# Designing a minibinder against a nicotinate-nucleotide adenylyltransferase

The binder covers a patch of target surface made mostly of loops, with an exposed phenylalanine at one end and a groove lined by glycines, polar groups and a tryptophan at the other. The target is a probable nicotinate-nucleotide adenylyltransferase from a Patescibacteria group bacterium, an enzyme family that works in NAD synthesis. Structures and binding changes alike are computed, by a model that scores predicted interfaces; nothing here is measured.

Target sequence: MKIVLFGGAFDPPHLGHQHITQILLNQQIADEVWYVPTKEHPFSKSMSPVVHRLAMLKLIINNPRIKIEKYELEKGGISYSRDTLDYLSNKYPQHSFAWIIGSDNLPDFHKWGDSQGRDYQDLLDHYRFYVYPRKNFALKPLYKNMIPLEQMKEIEVSSTVVRQNVKQSQPITKLVDPLVKEYIHTHHLYVE

Starting binder, 64 residues: MSNVDKLLDALENVEKPSEIEALFKKYGFDPSEELIEKIKAMTKEERKAFVKMMRAYFAQMHLD

A model of the two together, with the target as the first chain:
Amino acid sequence: MKIVLFGGAFDPPHLGHQHITQILLNQQIADEVWYVPTKEHPFSKSMSPVVHRLAMLKLIINNPRIKIEKYELEKGGISYSRDTLDYLSNKYPQHSFAWIIGSDNLPDFHKWGDSQGRDYQDLLDHYRFYVYPRKNFALKPLYKNMIPLEQMKEIEVSSTVVRQNVKQSQPITKLVDPLVKEYIHTHHLYVE
Amino acid sequence: MSNVDKLLDALENVEKPSEIEALFKKYGFDPSEELIEKIKAMTKEERKAFVKMMRAYFAQMHLD
Repeated sequence: MKIVLFGGAFDPPHLGHQHITQILLNQQIADEVWYVPTKEHPFSKSMSPVVHRLAMLKLIINNPRIKIEKYELEKGGISYSRDTLDYLSNKYPQHSFAWIIGSDNLPDFHKWGDSQGRDYQDLLDHYRFYVYPRKNFALKPLYKNMIPLEQMKEIEVSSTVVRQNVKQSQPITKLVDPLVKEYIHTHHLYVE
Repeated sequence: MSNVDKLLDALENVEKPSEIEALFKKYGFDPSEELIEKIKAMTKEERKAFVKMMRAYFAQMHLD
């Protein structure tokens, strides 16, 4: 099967994440989409605990073709996208894995690498990347084996805007799933 | 991002391990005491390798 990995903090997951996922599935770019939540920030305690981020991700999964991949949460140390792709490709030789990123990652993509000193060009020689358009970030630079999703509307929502709106007692009804909104309220997330 | 890049530059060039905790605070970070002690115990070569590793990692943290 064709699996597209969608990495992020998901703090919280928002309607942009869900929209991108629906496009990947509906356009048959992916047979399945796997959310890949990241660990806590190594230099900060600002991210919500993994237990809350996972709970909110589970609330937005309404399709058996959408899964949560916990490799980065469960492995020791920090994770590079190359390491996750290599691990999953070896574990599931029957699947092909690609990664999706936002256009906001493109200006710094040349800095991507791994613990073995392999660079972004080696990464793109082995794995396909899809790029969704984010407002204010052009779909460039594009490298070999990057495929832009030019036909979709730009994504404006971000987890940062959701967190800011909660802190400022502003509505999030149009930004997140209703179940995620209820979870945030019940657990008093983002009020500080 | 910008603050983490400034921190990593400062860590690479720090002369006195005793200054390391203050550098994290200066750039707005709050790491664990265990991480601070690990970095303090690093040689200059080990700290350069650590900084290189962390630059590549934080470049990929732009997933949202």

In the starting model, target F43 sits among the binder's V4, L7, L8, F24, F29, P31, L35, F50, M54 and F58. Further along helix 4, the binder's Y57 packs on target P42, I78, S79 and Y80, while its Q60 packs on Y80 and W112 and hydrogen-bonds to S81 and the backbone of G113. The binder's C-terminal tail, residues 61 to 64, runs past target G7, N105 and R134.

## F50Y/H62Q

With F50Y in helix 4 and H62Q in the tail, predicted affinity rises, and both mutations are carried forward. Y50 still packs on target F43, as F50 did. The larger change is at 62: H62 offers only a backbone hydrogen bond to target N105, whereas the Q62 side chain hydrogen-bonds to W99 and to the backbone of G7 and I100, and its backbone pairs with A9. A flexible amide probably suits this polar groove, though the two mutations are not separated.

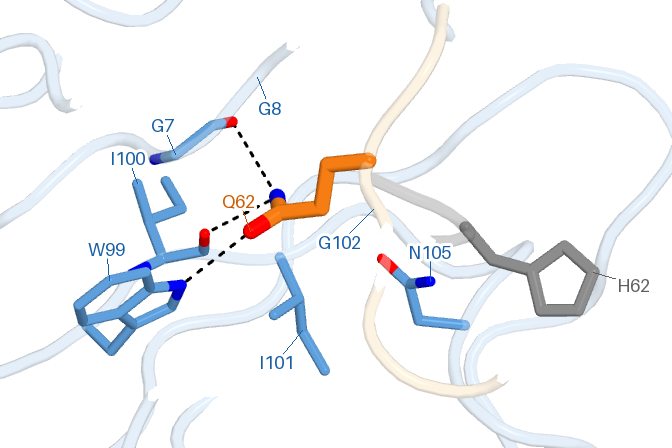
Close-up of H62Q, with the old side chain in gray, the new one in orange and target residues including G7, W99, I100 and N105 in blue. In every panel, a dashed line is a polar contact in that particular model; the text goes by what most predictions agree on, which may be fewer bonds.

## Y50R/F58L/Q60M/L63R

This variant changes three helix 4 positions and one in the tail, and the modelled interface deteriorates badly; the best design so far stands. The model settles on no reliable pose, so the new contacts cannot be read. What is at stake is clearer: Q60's hydrogen bonds to target S81 and G113, and the packing of Y50 and F58 on F43. Methionine cannot replace Q60's side-chain hydrogen bonds, which may be part of the problem.

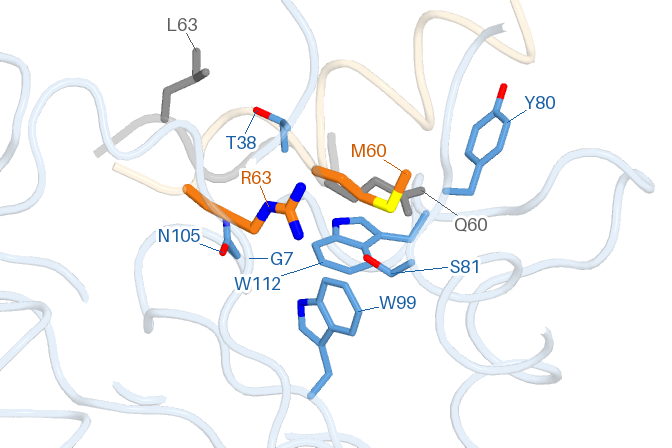
Close-up of Q60M and L63R, with target G7, Y80, S81 and W112 among the residues drawn.

## M53E/A56K/Q62H/L63Q

M53E and A56K in helix 4, joined by Q62H and L63Q in the tail, are expected to reduce affinity greatly, so none is kept. E53 gains a side-chain hydrogen bond to target Y80, K56 reaches the backbone of D114, and Q63 packs on G7. Against that, H62 keeps only packing on N105, losing Q62's bonds to G7, A9, W99 and I100. That loss is a plausible cause, but four mutations arrive together.

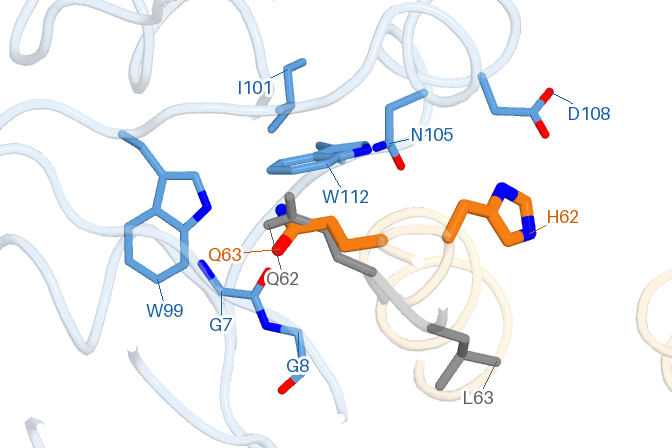
Close-up of Q62H and L63Q beside target G7, W99, I101, N105 and W112.

## F58L/M61F

For F58L at the end of helix 4 and M61F just after it, the predicted effect is positive, and both join the best design so far. L58 keeps F58's packing on target H41, P42 and F43 despite being smaller. M61 touches only H41, while F61 covers T38 as well. The broad aromatic ring probably helps at 61, although the pair is never split.

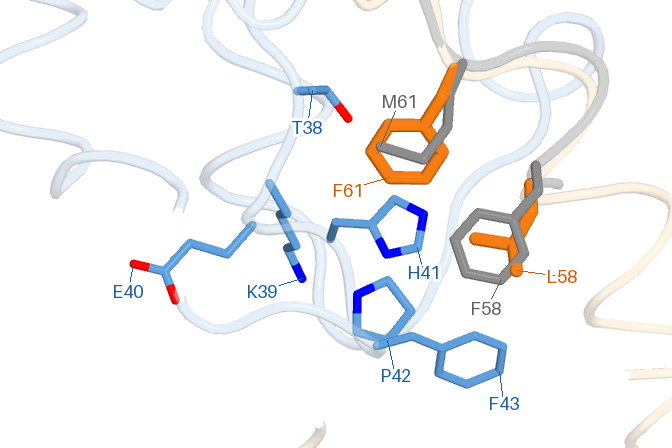
Close-up of F58L and M61F against target T38, H41, P42 and F43.

## Q60Y/F61N

Q60Y and F61N alter neighbouring residues where helix 4 runs into the tail, and predicted affinity falls steeply; the best design so far is unchanged. Again no dependable pose emerges. Before the change, Q60 bonds to target S81 and G113 and F61 packs on T38 and H41. Asparagine is small and polar, so it probably gives up much of F61's nonpolar packing, but the share owed to each mutation is unknown.

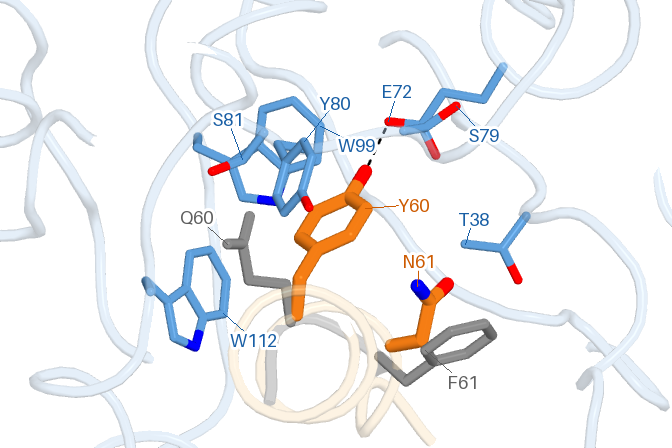
Close-up of Q60Y and F61N, with target T38, Y80, S81 and W112 among the residues drawn.

## Q60A/L63V

Here Q60A shortens a helix 4 side chain and L63V trims one in the tail. The modelled interface deteriorates, and neither mutation is retained. A60 still packs on target W112 but loses Y80 and the hydrogen bonds to S81 and G113. V63, like L63, makes only marginal contact. Alanine has no polar side-chain group to satisfy S81 and G113, the likeliest reason for the drop.

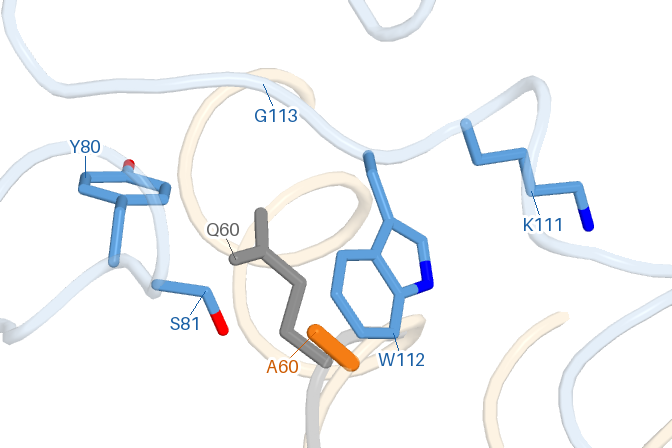
Close-up of Q60A beside target Y80, S81, W112 and G113.

## D30E/Y57Q

D30E, in the loop before helix 3, and Y57Q, in the middle of helix 4, are together expected to reduce affinity sharply, so the best design so far remains in place. E30 keeps its backbone pairing with target F43 but loses the salt bridge to K45. Q57 gains a hydrogen bond to Y80 yet no longer packs on P42 or S79. Losing the aromatic ring at 57 probably matters, though the lost salt bridge may too.

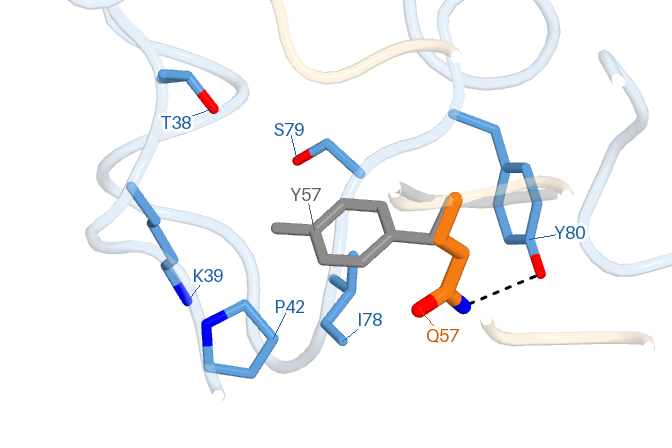
Close-up of Y57Q against target P42, I78, S79 and Y80.

## L35M/F61W

In this variant L35M sits in helix 3 and F61W in the tail; the predicted effect is negative, and neither is adopted. W61 keeps target T38 and H41 and adds M47, so its own contacts grow. Elsewhere, M35 no longer packs on P42, and the binder's V4 lets go of F43. The thinner nonpolar packing around P42 and F43 may outweigh the gain from tryptophan.

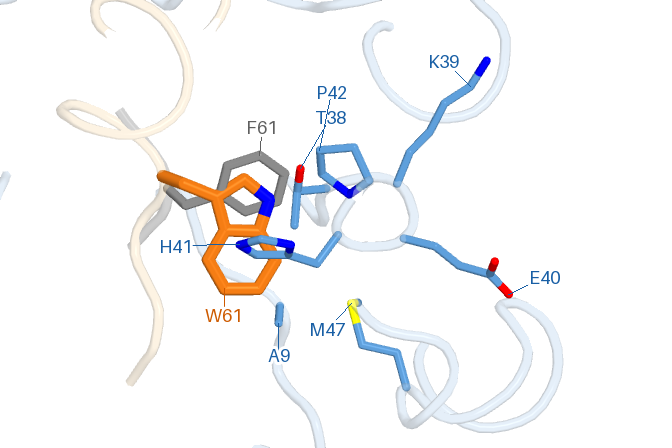
Close-up of F61W, with target T38, H41, P42 and M47 among the residues drawn.

## V4H/D5F/F24Y/R55H

V4H and D5F in helix 1, F24Y in helix 2 and R55H in helix 4 make up this variant. Predicted affinity falls heavily, and the best design so far is kept. H4 has no steady contact, where V4 packs on target F43. F5 packs on K111, but the salt bridge D5 makes there is gone, as is D30's with K45. Y24 still packs on F43. Lost charge pairing is a reasonable partial explanation; the bundle allows no more.

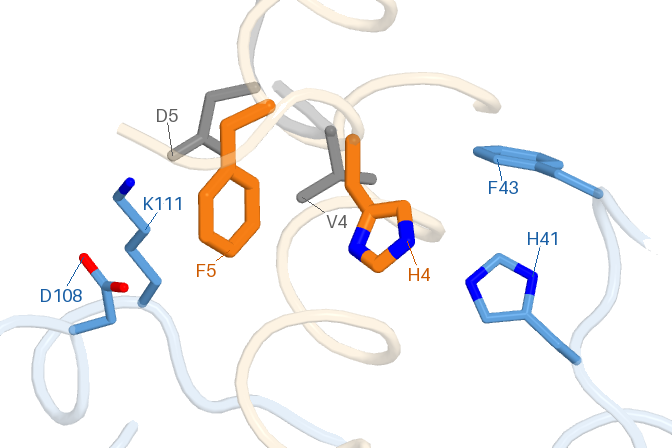
Close-up of D5F and V4H near target F43, D108 and K111.

## L35R/Y50Q/A56V/L63K

L35R in helix 3, Y50Q and A56V in helix 4 and L63K in the tail give a variant whose modelled interface deteriorates, so none is carried forward. R35 hydrogen-bonds to the backbone of target P42 but no longer packs on F43, and Q50 makes no steady contact. V56 adds G113 to its packing on Y80. K63 lies near R163, a like charge. Polar side chains around F43 are probably a poor trade for nonpolar ones.

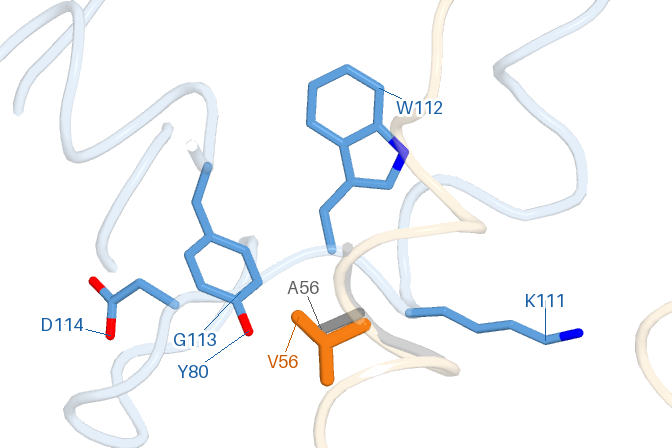
Close-up of A56V beside target Y80, W112, G113 and D114.

## Y50F/K52Y

Y50F and K52Y both fall in helix 4, and predicted affinity is essentially unchanged; the best design so far stays as it is. F50 packs on target F43 a little more firmly than Y50, which only grazes it in this model. Y52 skims D114 and G117, where K52 has no steady contact. Either aromatic at 50 seems acceptable, presumably because both offer a ring to F43.

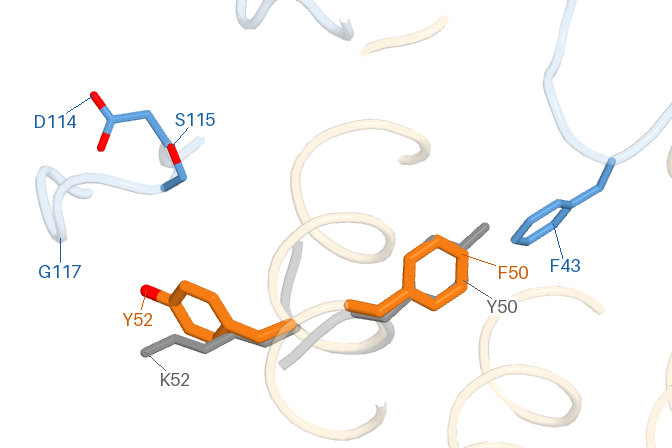
Close-up of Y50F and K52Y, with target F43, D114, S115 and G117.

## V4L/E33D/A56Y/A59V

V4L in helix 1, E33D in helix 3, and A56Y and A59V in helix 4 are expected to enhance affinity, and all four enter the best design so far. L4 keeps V4's packing on target F43, and position 33 has no steady contact before or after. A56 packs only on Y80, whereas Y56 also covers G113, D114 and S115. V59 adds W112 to the packing on K111. Larger side chains at 56 and 59 probably fill space left by alanine, though no variant isolates them.

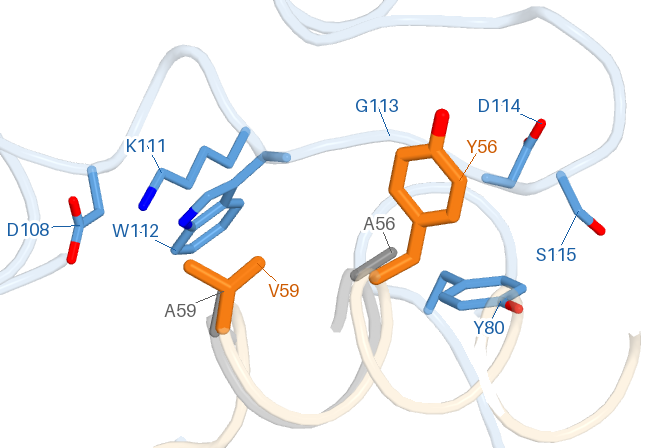
Close-up of A56Y and A59V against target Y80, K111, W112, G113, D114 and S115.

## Y57L/L63Q

Y57L in helix 4 and L63Q in the tail produce a strongly negative predicted effect, leaving the best design so far untouched. Q63 gains packing on target G7 and W112 and a hydrogen bond to W99. L57, however, loses P42 and S79, and the binder's Y56 moves off Y80 and G113 onto K111. Leucine is nonpolar but lacks tyrosine's ring and hydroxyl, so its loss at 57 is the likelier source of harm.

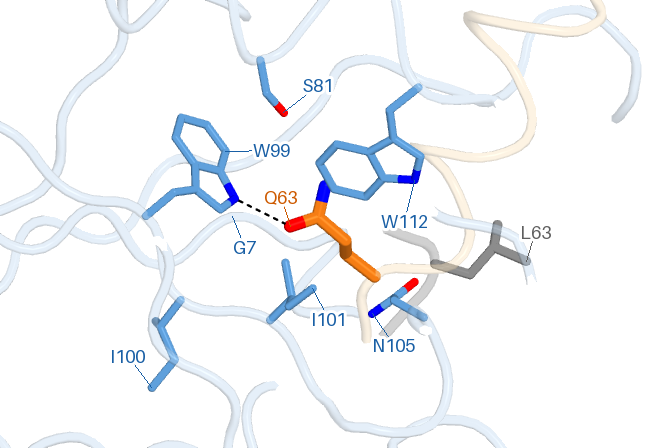
Close-up of L63Q, the old binder laid onto the new pose, with target G7, W99, N105 and W112 among the residues drawn.

## L35I/L58I

L35I in helix 3 and L58I in helix 4 each swap leucine for its branched isomer. Predicted affinity falls, and both leucines stay. I58 still packs on target H41, P42 and F43, but I35 loses F43 and merely grazes P42. The different shape of isoleucine probably fits less well at 35; the contacts show no clear fault at 58.

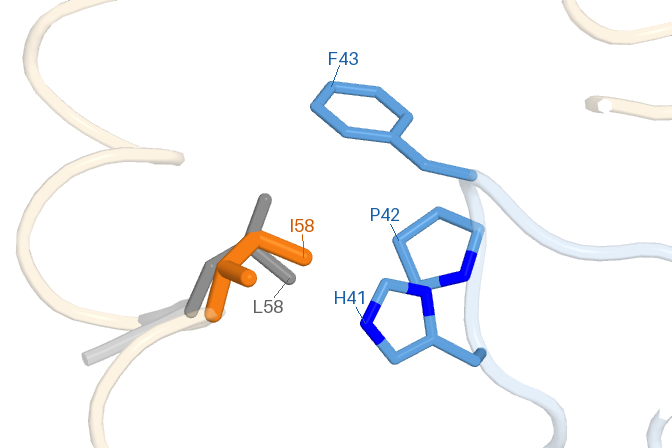
Close-up of L58I beside target H41, P42 and F43.

## P31I/F61Y

P31I, in the loop before helix 3, and F61Y, in the tail, are expected to reduce affinity severely, so the best design so far holds. I31 packs on target F43 as P31 does. Y61 keeps T38, H41 and M47 and even gains hydrogen bonds to the backbone of K39 and H41. The contacts do not explain the size of the fall.

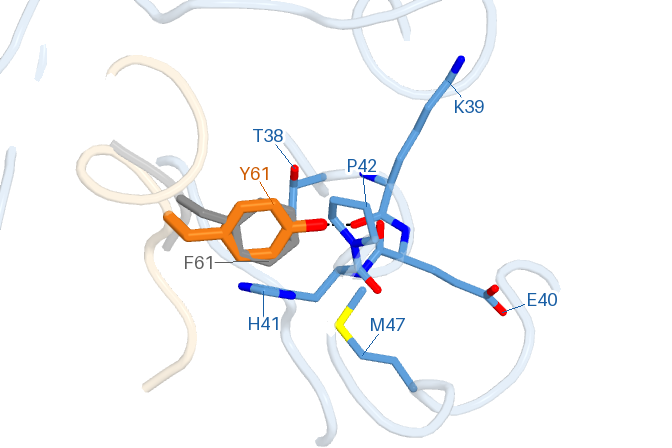
Close-up of F61Y, with target T38, K39, H41 and M47 among the residues drawn.

## The final design

The overall best is the V4L/E33D/A56Y/A59V variant, which also carries F50Y, F58L, M61F and H62Q. Its predicted affinity is far above that of the starting design, and its modelled interface is confident.

Final binder: MSNLDKLLDALENVEKPSEIEALFKKYGFDPSDELIEKIKAMTKEERKAYVKMMRYYLVQFQLD

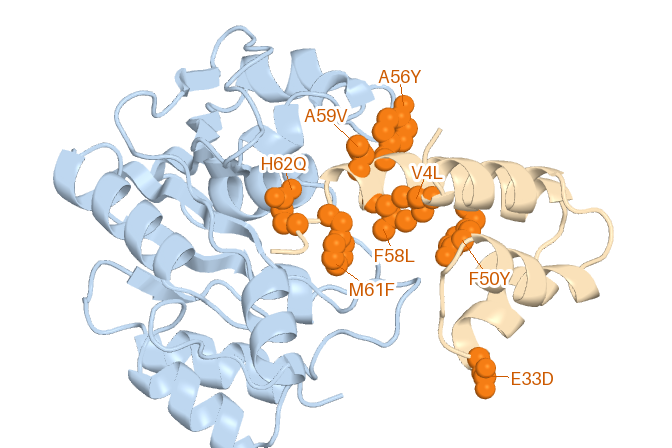
The whole final complex, target in pale blue and binder in pale orange, with side chains that differ from the start shown as orange spheres.

## What this target wants from a binder

The predictions favor a nonpolar pocket around target F43, built from the binder's L4, L7, L8, F24, F29, P31, L35, M54 and L58, with an aromatic at 50. Position 35 looks best as leucine: methionine, arginine and isoleucine all appear in weaker variants, each with companions. Beside the pocket, D30 pairs with K45, and the longer glutamate loses that bridge in the one variant that tries it.

Along helix 4, tyrosine at 57 is worth keeping, since glutamine and leucine both coincide with large predicted losses. Tyrosine at 56 covers G113 to S115, while lysine and valine there occur only in weaker sets. Q60 deserves protection: alanine, methionine and tyrosine all accompany a predicted decline, and glutamine's bonds to S81 and G113 offer a sensible reason.

In the tail, phenylalanine at 61 is favored over asparagine, tryptophan and tyrosine, even though the last two keep its contacts. Q62 suits the polar groove near G7, A9 and N105, and D64 adds a salt bridge to R134. L63 makes little contact, yet every replacement tried comes in a weaker variant, so leaving it alone is the cautious choice. Most mutations are tested in company, so these preferences are leads rather than settled rules.